# Reshaping a minibinder against a DUF3108 protein

The target is a DUF3108 domain-containing protein from Rhodospirillales. Its site consists mostly of β-strands, where aromatic and aliphatic side chains lie among charged ones.

Target sequence: MRALRPIMAALVLLLSSQAAAATPAFLASQPEQVLAFDVTRNGGTIGYHTYAFRPRKGGFEVRVEADIRVSFLLIPFFVYEQQGVEVWENGRLKSLDYVTNDDGARHAVKAELAGGRLRVSVDGQPHTTHPEMIPGSLWYPPSPDHTMMLDPGDGNPTPLKVQRLGEETITVRGKPTPTTRWLWDDGLRRELWYDTRQTLVQVWIRGDDGSDIYYVLK

Starting minibinder, 88 residues long: MSDFKFPDPNNPYFALFIYREDSDEPIIYVMKLNEERLELVKDIQKNGKDFYKEVKKKYKKVKKIEQIFLDENGNVKTFVYDDEDLKR

Backbone model:
């Protein structure tokens, strides 16, 4: 019995170190930058999604903004608004603070890493405590070992399936770009493309209405 | 071959299908209904012919539209407008 406590502590530390290796290579060479996506639905622009990276001691800050609207003849068929900040230190998520309007489902989500666990507060409620996990913010390279995520939109720990789908050259900013394509299924099937510097360059989502949703890097 | 999915019958919705001569797949819009959106949809329903005219201004080669309403009691109503409906 006594020997098992040190083993469990070592396993926890090992898992935390593995999560720390998720820092994308593109941030090492350009630590302050913006990834700006046009969001399209069936080829028509419906909004934007941005990631703004700023260096800080021991890591970086990611500021996330999205405003996505499906409108036709001034009819507001769907609205998605999000603003968030993630603080990353030593390759680990230290905290996040998100406000989301998902077509009327509004949530404020705060999380912080404390003692190797995530403390999550939703809508000002007392925090809940969870194992350390990645946020569902997509800007970093995924791994098949990522089997749970914190959904920044509602604060729920969410089962995740990540699968490498293969290599593909796509057009990014008018140029042929080698990428790796990934399945990301958090209950909503997404496909993600990362270039050779681990930059997120494209997202595809099949909307519930059968539409094709793309994030197109500007 | 769109992977279209209606909300379940406990979630009122409005769906608009726009059929074009040059495509086998309709353009689809689906909206969940709340009190505010319900009033908008009722107004569209009352003015369905005029709404069809506005759709034709926005998209080329539109041959018909289909409006589908699911109310809070699970009743589905469908209205179809085509160019025959624009004749007097």
């Amino acid at each position: 019995m006594r020997a098992l406590r040190p083993i469990m502590a070592a396993l926890v530390l090992l898992l935390s170190s593995q999560a720390a290796a998720a820092t994308p290579a593109f941030l090492a060479s350009q630590p302050e930058q913006v990834l700006a996506f046009d969001v399209t639905r069936n080829g028509g622009t419906i909004g934007y999604h941005t990631y703004a990276f700023r260096p800080r001691k021991g890591g970086f800050e990611v500021r996330v903004e999205a405003d996505i609207r499906v409108s036709f003849l001034l009819i507001p068929f769907f609205v998605y608004e999000q603003q968030g900040v993630e603080v990353w230190e030593n390759g680990r998520l230290k905290s996040l603070d998100y406000v989301t309007n998902d077509d009327g489902a509004r949530h404020a989500v705060k999380a912080e890493l404390a003692g190797g666990r995530l403390r999550v507060s939703v809508d000002g409620q007392p925090h809940t405590t969870h194992p350390e996990m990645i946020p569902g913010s997509l800007w970093y390279p995924p791994s098949p070992d990522h089997t749970m995520m914190l959904d920044p939109g509602d604060g729920n720990p969410t089962p995740l399936k990540v699968q490498r789908l293969g290599e593909e050259t796509i057009t990014v900013r008018g140029k042929p770009t080698p990428t790796t394509r990934w399945l990301w299924d958090d209950g909503l099937r997404r496909e993600l493309w990362y270039d050779t510097r681990q930059t997120l360059v494209q997202v595809w989502i099949r909307g519930d209405d059968g539409s094709d949703i793309y994030y197109v890097l500007k | 071959m769109s992977d279209f999915k209606f909300p379940d019958p406990n979630n009122p919705y409005f769906a608009l299908f726009i059929y074009r001569e040059d495509s086998d797949e309709p353009i689809i819009y689906v909206m969940k209904l709340n009190e505010e959106r319900l009033e908008l949809v009722k107004d569209i329903q009352k003015n369905g012919k005029d709404f069809y005219k506005e759709v034709k201004k926005k998209y080329k080669k539109v041959k018909k539209i289909e409006q589908i309403f699911l109310d809070e009691n699970g009743n589905v109503k469908t209205f179809v407008y085509d160019d025959e409906d624009l004749k007097r």

Every structure here is predicted, and every verdict on binding is computed from those structures, not measured. Each step makes one or more swaps in the running best, initially the starting design, and is compared with it.

## Asp3→Thr, Ile28→Glu and Arg37→Leu

Is binding enhanced by Asp3→Thr, Ile28→Glu and Arg37→Leu together? No, it is predicted to be greatly diminished.

Beforehand, the binder's Arg37, in the first helix, forms a salt bridge with target Asp103 and a hydrogen bond to the backbone of target Pro76. A leucine side chain can do neither. Binder Ile28 makes a backbone hydrogen bond to target Arg41, while binder Asp3 only grazes the surface. The variant cannot be placed reliably on the target. Losing the arginine is a plausible cause, but any of the swaps could contribute.

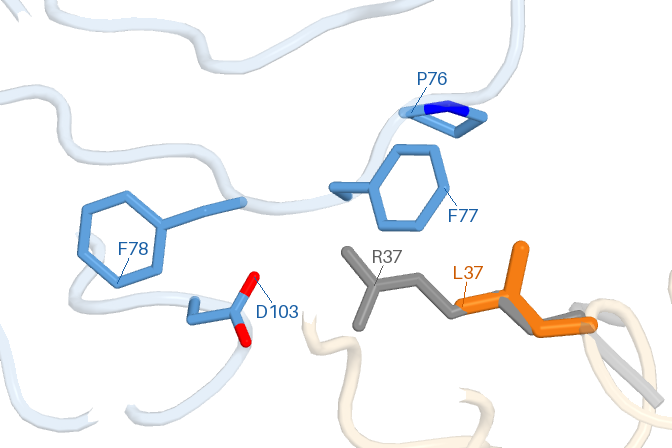
Arg37→Leu laid onto the earlier pose near target Pro76, Phe77, Phe78 and Asp103, with the old side chain gray, the new one orange and target residues blue. Only one of the repeated predictions is pictured each time, with dashes for its possible hydrogen bonds; some don't hold up in repeat predictions, and the text doesn't count them.

## Lys58→Arg

Suppose Lys58→Arg is introduced into the binder. What happens to its binding? Probably little change at all, by the prediction.

From the second helix, either side chain rests against target Phe72. Both are long and positively charged, so the ring presumably meets much the same neighbor. The starting design stays.

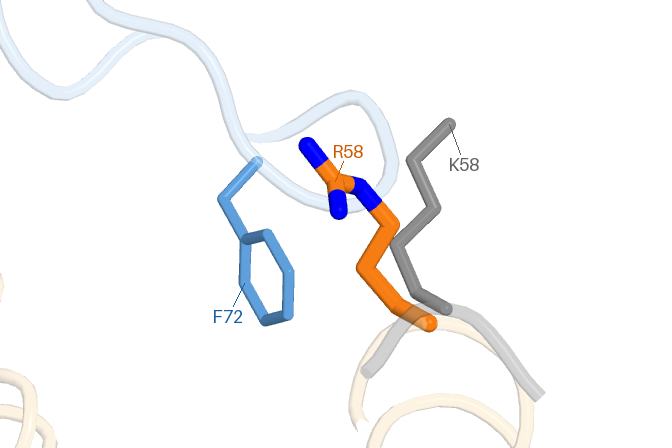
Lys58→Arg beside target Phe72.

## Lys58→Val

Can you tell whether Lys58→Val improves or worsens binding? It improves predicted binding, and the variant becomes the running best.

The partner is still target Phe72. Since arginine makes no difference and valine helps, we can infer that a compact, uncharged hydrocarbon suits this ring better than a flexible chain with a charged tip.

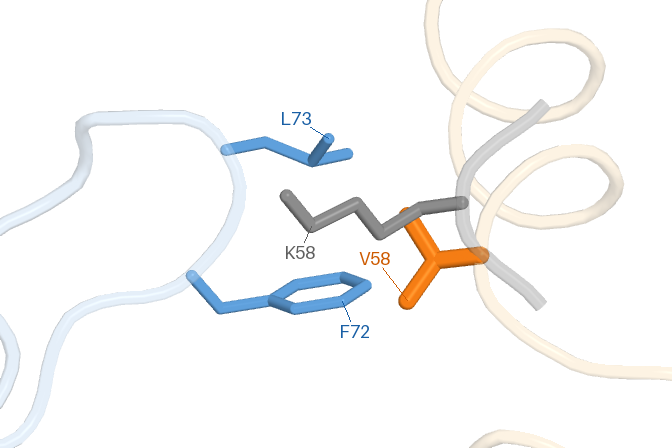
Lys58→Val beside target Phe72 and Leu73.

## Leu16→Met

What is the expected effect of Leu16→Met on binding? Neutral.

On the binder's first strand, methionine meets target Phe72 just as leucine does, and binder Phe51 now reaches that ring too. One medium-sized hydrophobic residue apparently stands in for another, and leucine is kept.

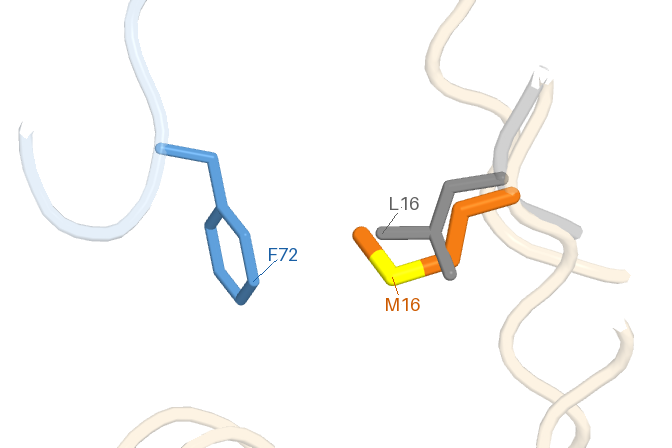
Leu16→Met beside target Phe72.

## Val30→Ala

Does Val30→Ala give the target a stronger partner than the running best? Yes, a stronger one in the model, and the swap is carried forward.

Valine, on the binder's second strand, presses against target Asp209, whereas alanine only brushes target Phe77. The binder shifts its position, and its Lys5 comes to lie against target Asp208. Perhaps trimming a greasy group beside a carboxylate lets the whole binder settle more comfortably.

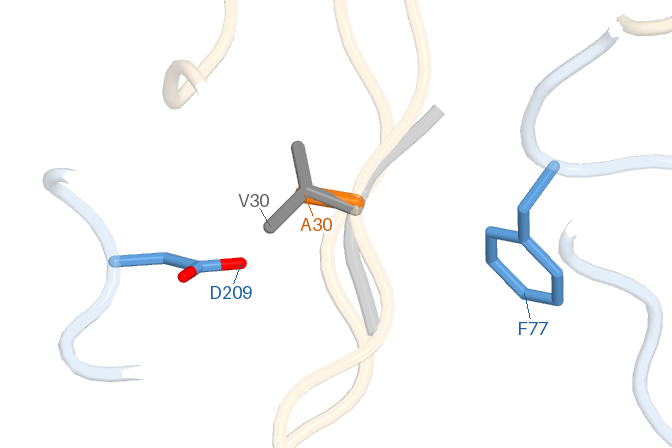
Val30→Ala with target Phe77 and Asp209.

## Gln67→Leu

Is binding enhanced by the Gln67→Leu variant? No, computed binding is diminished, so glutamine stays.

Neither residue, on the binder's third strand, keeps in touch with the target. Binder Met1 even gains a contact with target Tyr80, so the contacts do not explain the loss.

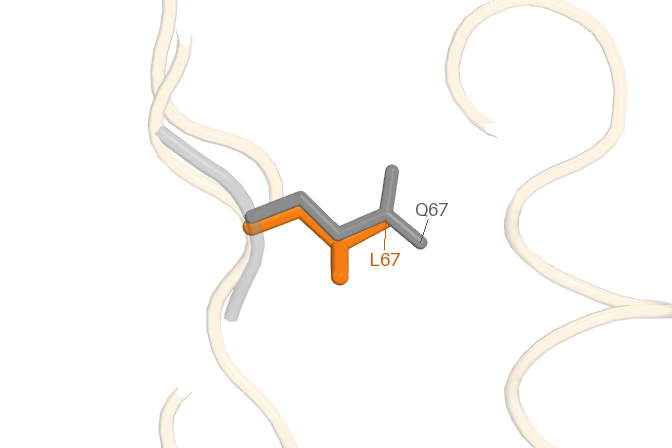
Gln67→Leu, with no target residue near enough to draw.

## Lys5→Arg, Leu16→Gly and Leu40→Tyr

Suppose Lys5→Arg, Leu16→Gly and Leu40→Tyr go in together. What happens to binding? It is predicted to weaken sharply.

In the running best, Lys5 touches target Asp208, Leu16 meets target Phe72, and Leu40, in the first helix, covers target Ile75 and Pro76. After the swaps, no convincing complex emerges. Glycine removes a hydrophobic side chain and tends to destabilize strands, while tyrosine may crowd a space that fits leucine. This step cannot separate those possibilities.

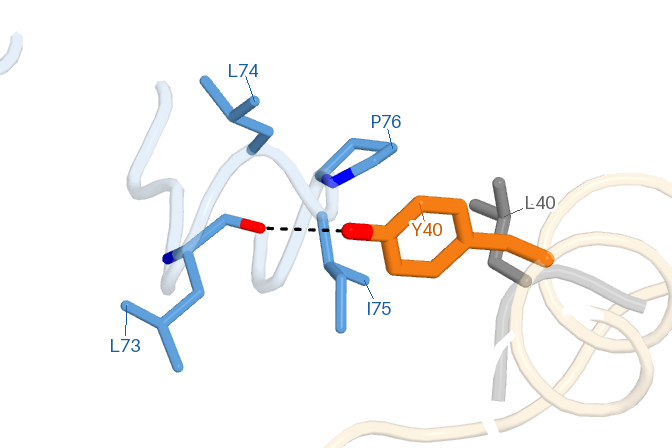
Leu40→Tyr with target Leu73, Leu74, Ile75 and Pro76.

## Ser2→Pro, Asp3→Lys and Leu40→Ile

Can you tell whether Ser2→Pro, Asp3→Lys and Leu40→Ile improve or worsen binding? They improve it in the prediction, and all three enter the running best.

In the binder's N-terminal loop, Ser2 hydrogen-bonds to target Asp102. Proline instead nestles against target Ile68, Phe78 and Tyr80, with a backbone hydrogen bond to target Arg190. Binder Asp3 lies against target Phe78, whereas lysine forms a salt bridge with target Asp151. Binder Met1 also gains contacts with target Leu138 and Tyr215, and Ile40 keeps leucine's partners.

A nonpolar ring among aromatics and a pair of opposite charges both make chemical sense, though no single swap can claim the gain.

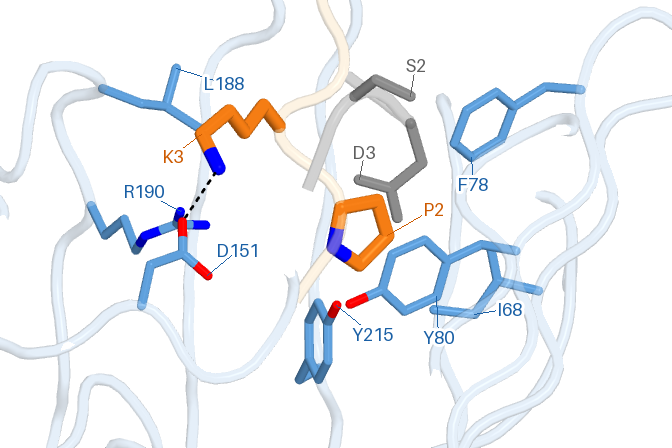
Ser2→Pro and Asp3→Lys, with the old binder laid onto the new pose, near target Ile68, Phe78, Tyr80, Asp151 and Arg190.

## Glu25→Lys

What is the modelled effect of Glu25→Lys? Neutral.

This binder loop position has no lasting contact with the target before or after, so the reversed charge presumably has little to act on. The swap is left behind.

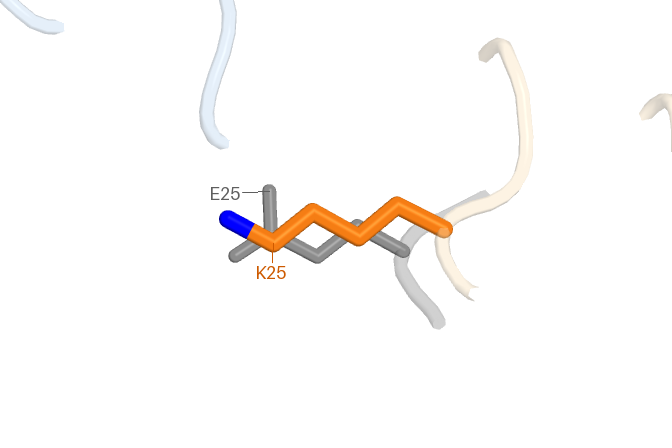
Glu25→Lys, with no target residue within drawing range.

## Ser23→Glu

Does Ser23→Glu give the target a stronger partner than the running best? No, the prediction is for an equivalent one, and serine stays.

Neither side chain engages the target from this loop. Elsewhere, the backbone hydrogen bond from binder Phe6 to target Asp208 disappears at no evident cost.

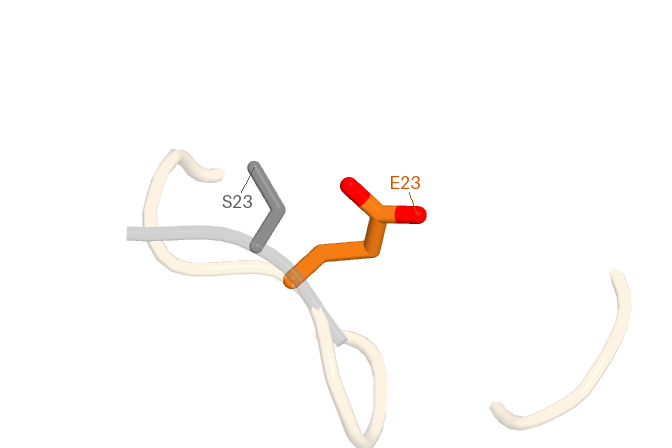
Ser23→Glu, with no target residue close enough to show.

## Asn75→Lys

Is binding enhanced by Asn75→Lys? No, it is computed to be essentially unaltered.

On the binder's fourth strand, asparagine has no steady partner on the target, and the added positive charge finds none either. The running best is unchanged.

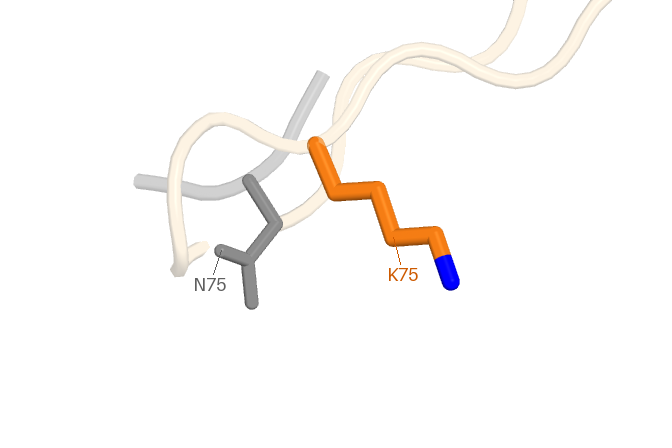
Asn75→Lys, with no target residue nearby to draw.

## Glu35→Pro

Suppose we introduce Glu35→Pro. What happens to binding? Very little, according to the model.

Position 35 lies in the binder's first helix and holds no target contact in either form. Proline often disrupts helices, but here it seems tolerated. It brings no gain and is not kept.

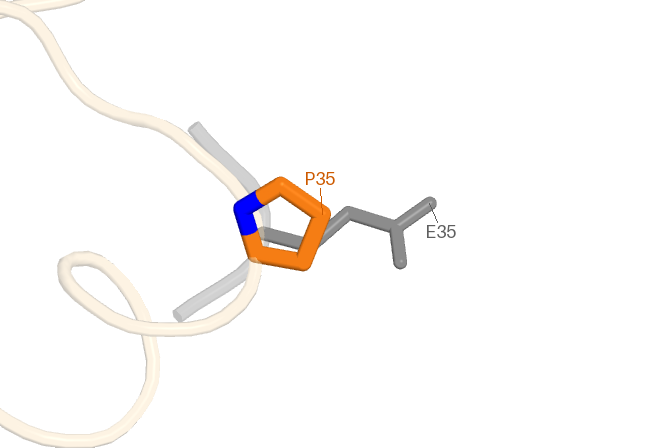
Glu35→Pro, too far from the target for any of its residues to appear.

## Met31→Gln, Arg37→Asp and Ile40→Met

Would you say Met31→Gln, Arg37→Asp and Ile40→Met improve or worsen binding? They worsen predicted binding severely.

The binder's Met31, on the second strand, ordinarily lies against target Ile75 and Phe77, and its Ile40 against target Ile75 and Pro76. The variant has no dependable bound arrangement. Glutamine would bring a polar amide to that oily patch, and aspartate would replace the salt bridge to target Asp103 with like charges. Both are reasonable suspects, although the methionine cannot be cleared.

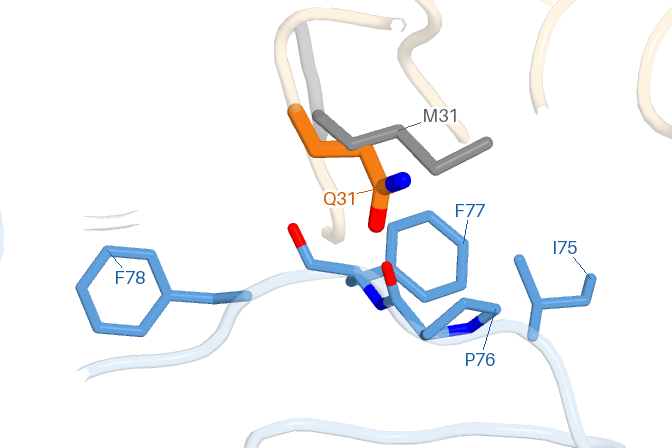
Met31→Gln laid onto the earlier pose, with target Ile75, Pro76, Phe77 and Phe78.

## Phe17→Tyr, Glu25→Lys and Arg88→Gln

What is the predicted effect of Phe17→Tyr, Glu25→Lys and Arg88→Gln? Neutral.

Binder positions 17, on the first strand, and 88, at the C-terminus, make no sustained target contact either way. This time binder Lys25 comes near target Arg206, a meeting of like charges, yet the trio shows no net penalty. None is retained.

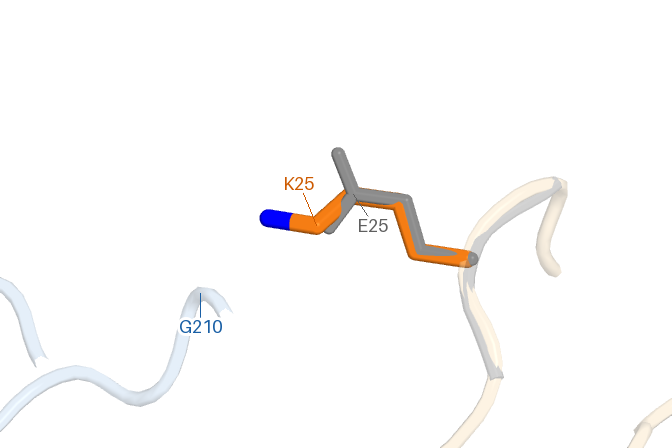
Glu25→Lys near target Gly210.

## Phe17→Tyr

Does Phe17→Tyr alone give the target a stronger partner? No, an equivalent one, as modelled.

Its binder neighbors Leu16 and Ile18 both touch target Phe72, but side chains alternate faces along a strand. That may be why neither ring at position 17 engages the target. Phenylalanine stays.

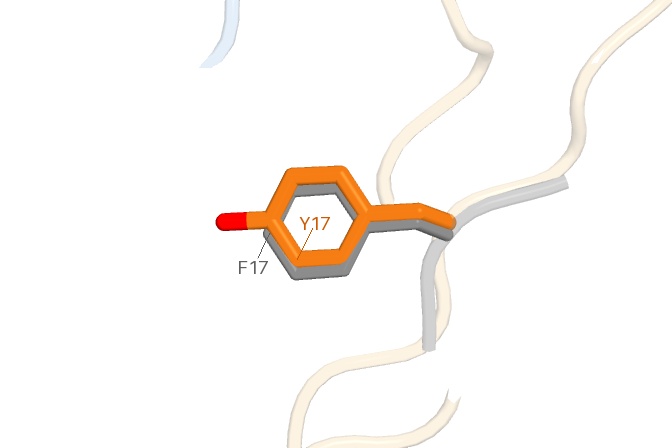
Phe17→Tyr, with no target residue near enough to show.

## Lys5→Arg

Is binding enhanced by Lys5→Arg on its own? No, predicted binding is essentially unaltered, and lysine remains.

Arginine keeps the loop's contact with target Asp208, adds a salt bridge to it, and hydrogen-bonds to the backbone of target Gly187. Meanwhile, binder Phe6 loses its backbone hydrogen bond to that aspartate. The changes may cancel, or the new bonds may be worth little in competition with water. This also suggests that the earlier setback involving Lys5→Arg owes more to Leu16→Gly or Leu40→Tyr, though the surrounding sequence now differs.

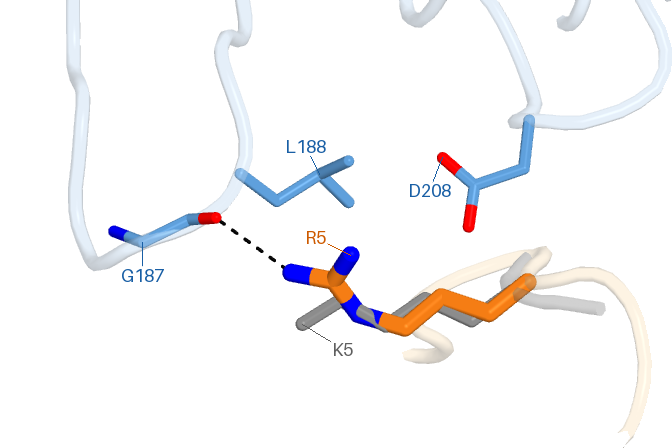
Lys5→Arg with target Gly187, Leu188 and Asp208.

## Glu35→Pro, Lys64→Phe and Asn75→Lys

Suppose Glu35→Pro, Lys64→Phe and Asn75→Lys are combined. What happens to binding? Little change is expected, and the running best stands.

None of these binder positions holds on to the target before or after, so the new aromatic ring on the third strand finds no partner there. The bond between binder Phe6 and target Asp208 again drops out.

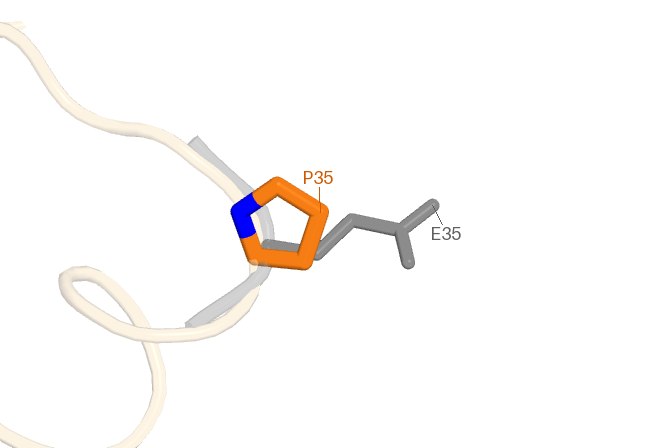
Glu35→Pro, with no target residue in range to draw.

## Tyr29→Asn

Can you tell whether Tyr29→Asn improves or worsens binding? It worsens it drastically in the prediction.

From the binder's second strand, Tyr29 spans target Val70, Phe72 and Phe77. With asparagine, the model cannot settle on a complex. Here one swap is responsible, probably because a short polar amide cannot cover the hydrophobic surface that the ring does.

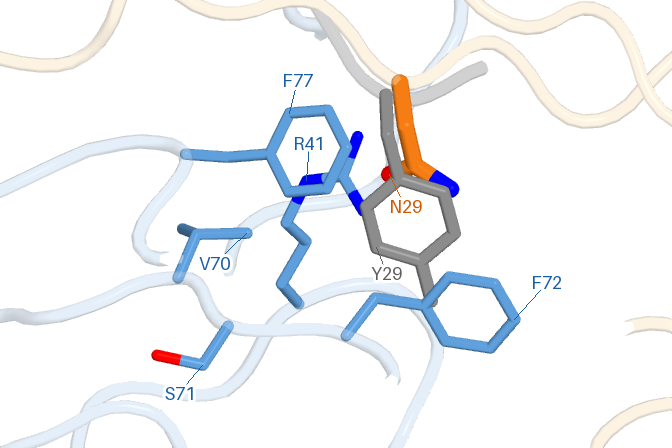
Tyr29→Asn laid onto the earlier pose, with target Arg41, Val70, Ser71, Phe72 and Phe77.

## The resulting design and what the target wants

The overall best carries Ser2→Pro, Asp3→Lys, Val30→Ala, Leu40→Ile and Lys58→Val. It is predicted to bind far better than the starting design, with a confidently modelled interface.

Final sequence: MPKFKFPDPNNPYFALFIYREDSDEPIIYAMKLNEERLEIVKDIQKNGKDFYKEVKKVYKKVKKIEQIFLDENGNVKTFVYDDEDLKR

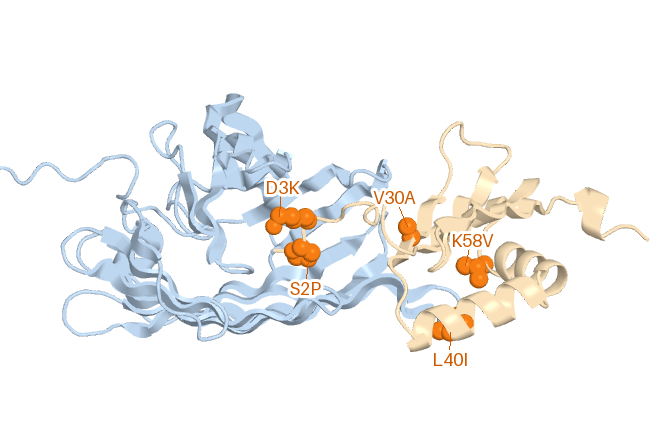
The whole final complex, with the target pale blue, the binder pale orange and side chains that differ from the start as orange spheres.

The predictions favor a hydrophobic cover over the target's stretch from Val70 to Phe77. The binder's aromatic Tyr29 has the clearest individual support. Around it, binder Leu16, Ile18, Val55, Val58 and Tyr59 gather at target Phe72, while binder Met31, Ile40, Ile44 and Phe51 meet target Ile75. Position 58 prefers valine to lysine or arginine, and position 16 accepts leucine or methionine.

They also favor a small residue at binder position 30 and an N-terminal loop lying along the target, with nonpolar Met1, Pro2 and Phe4, and with Lys3 paired to target Asp151. Binder Arg37 supplies another positive charge, opposite target Asp103. Support for these loop choices and for Arg37 comes only from modelled contacts and grouped swaps.

The predictions argue against a small polar residue at binder position 29 and, without a clear reason, leucine at 67. Less certainly, they disfavor glycine at 16, glutamate at 28, glutamine at 31, tyrosine or methionine at 40, and the loss of Arg37. None of the swaps tried away from the interface improves predicted binding.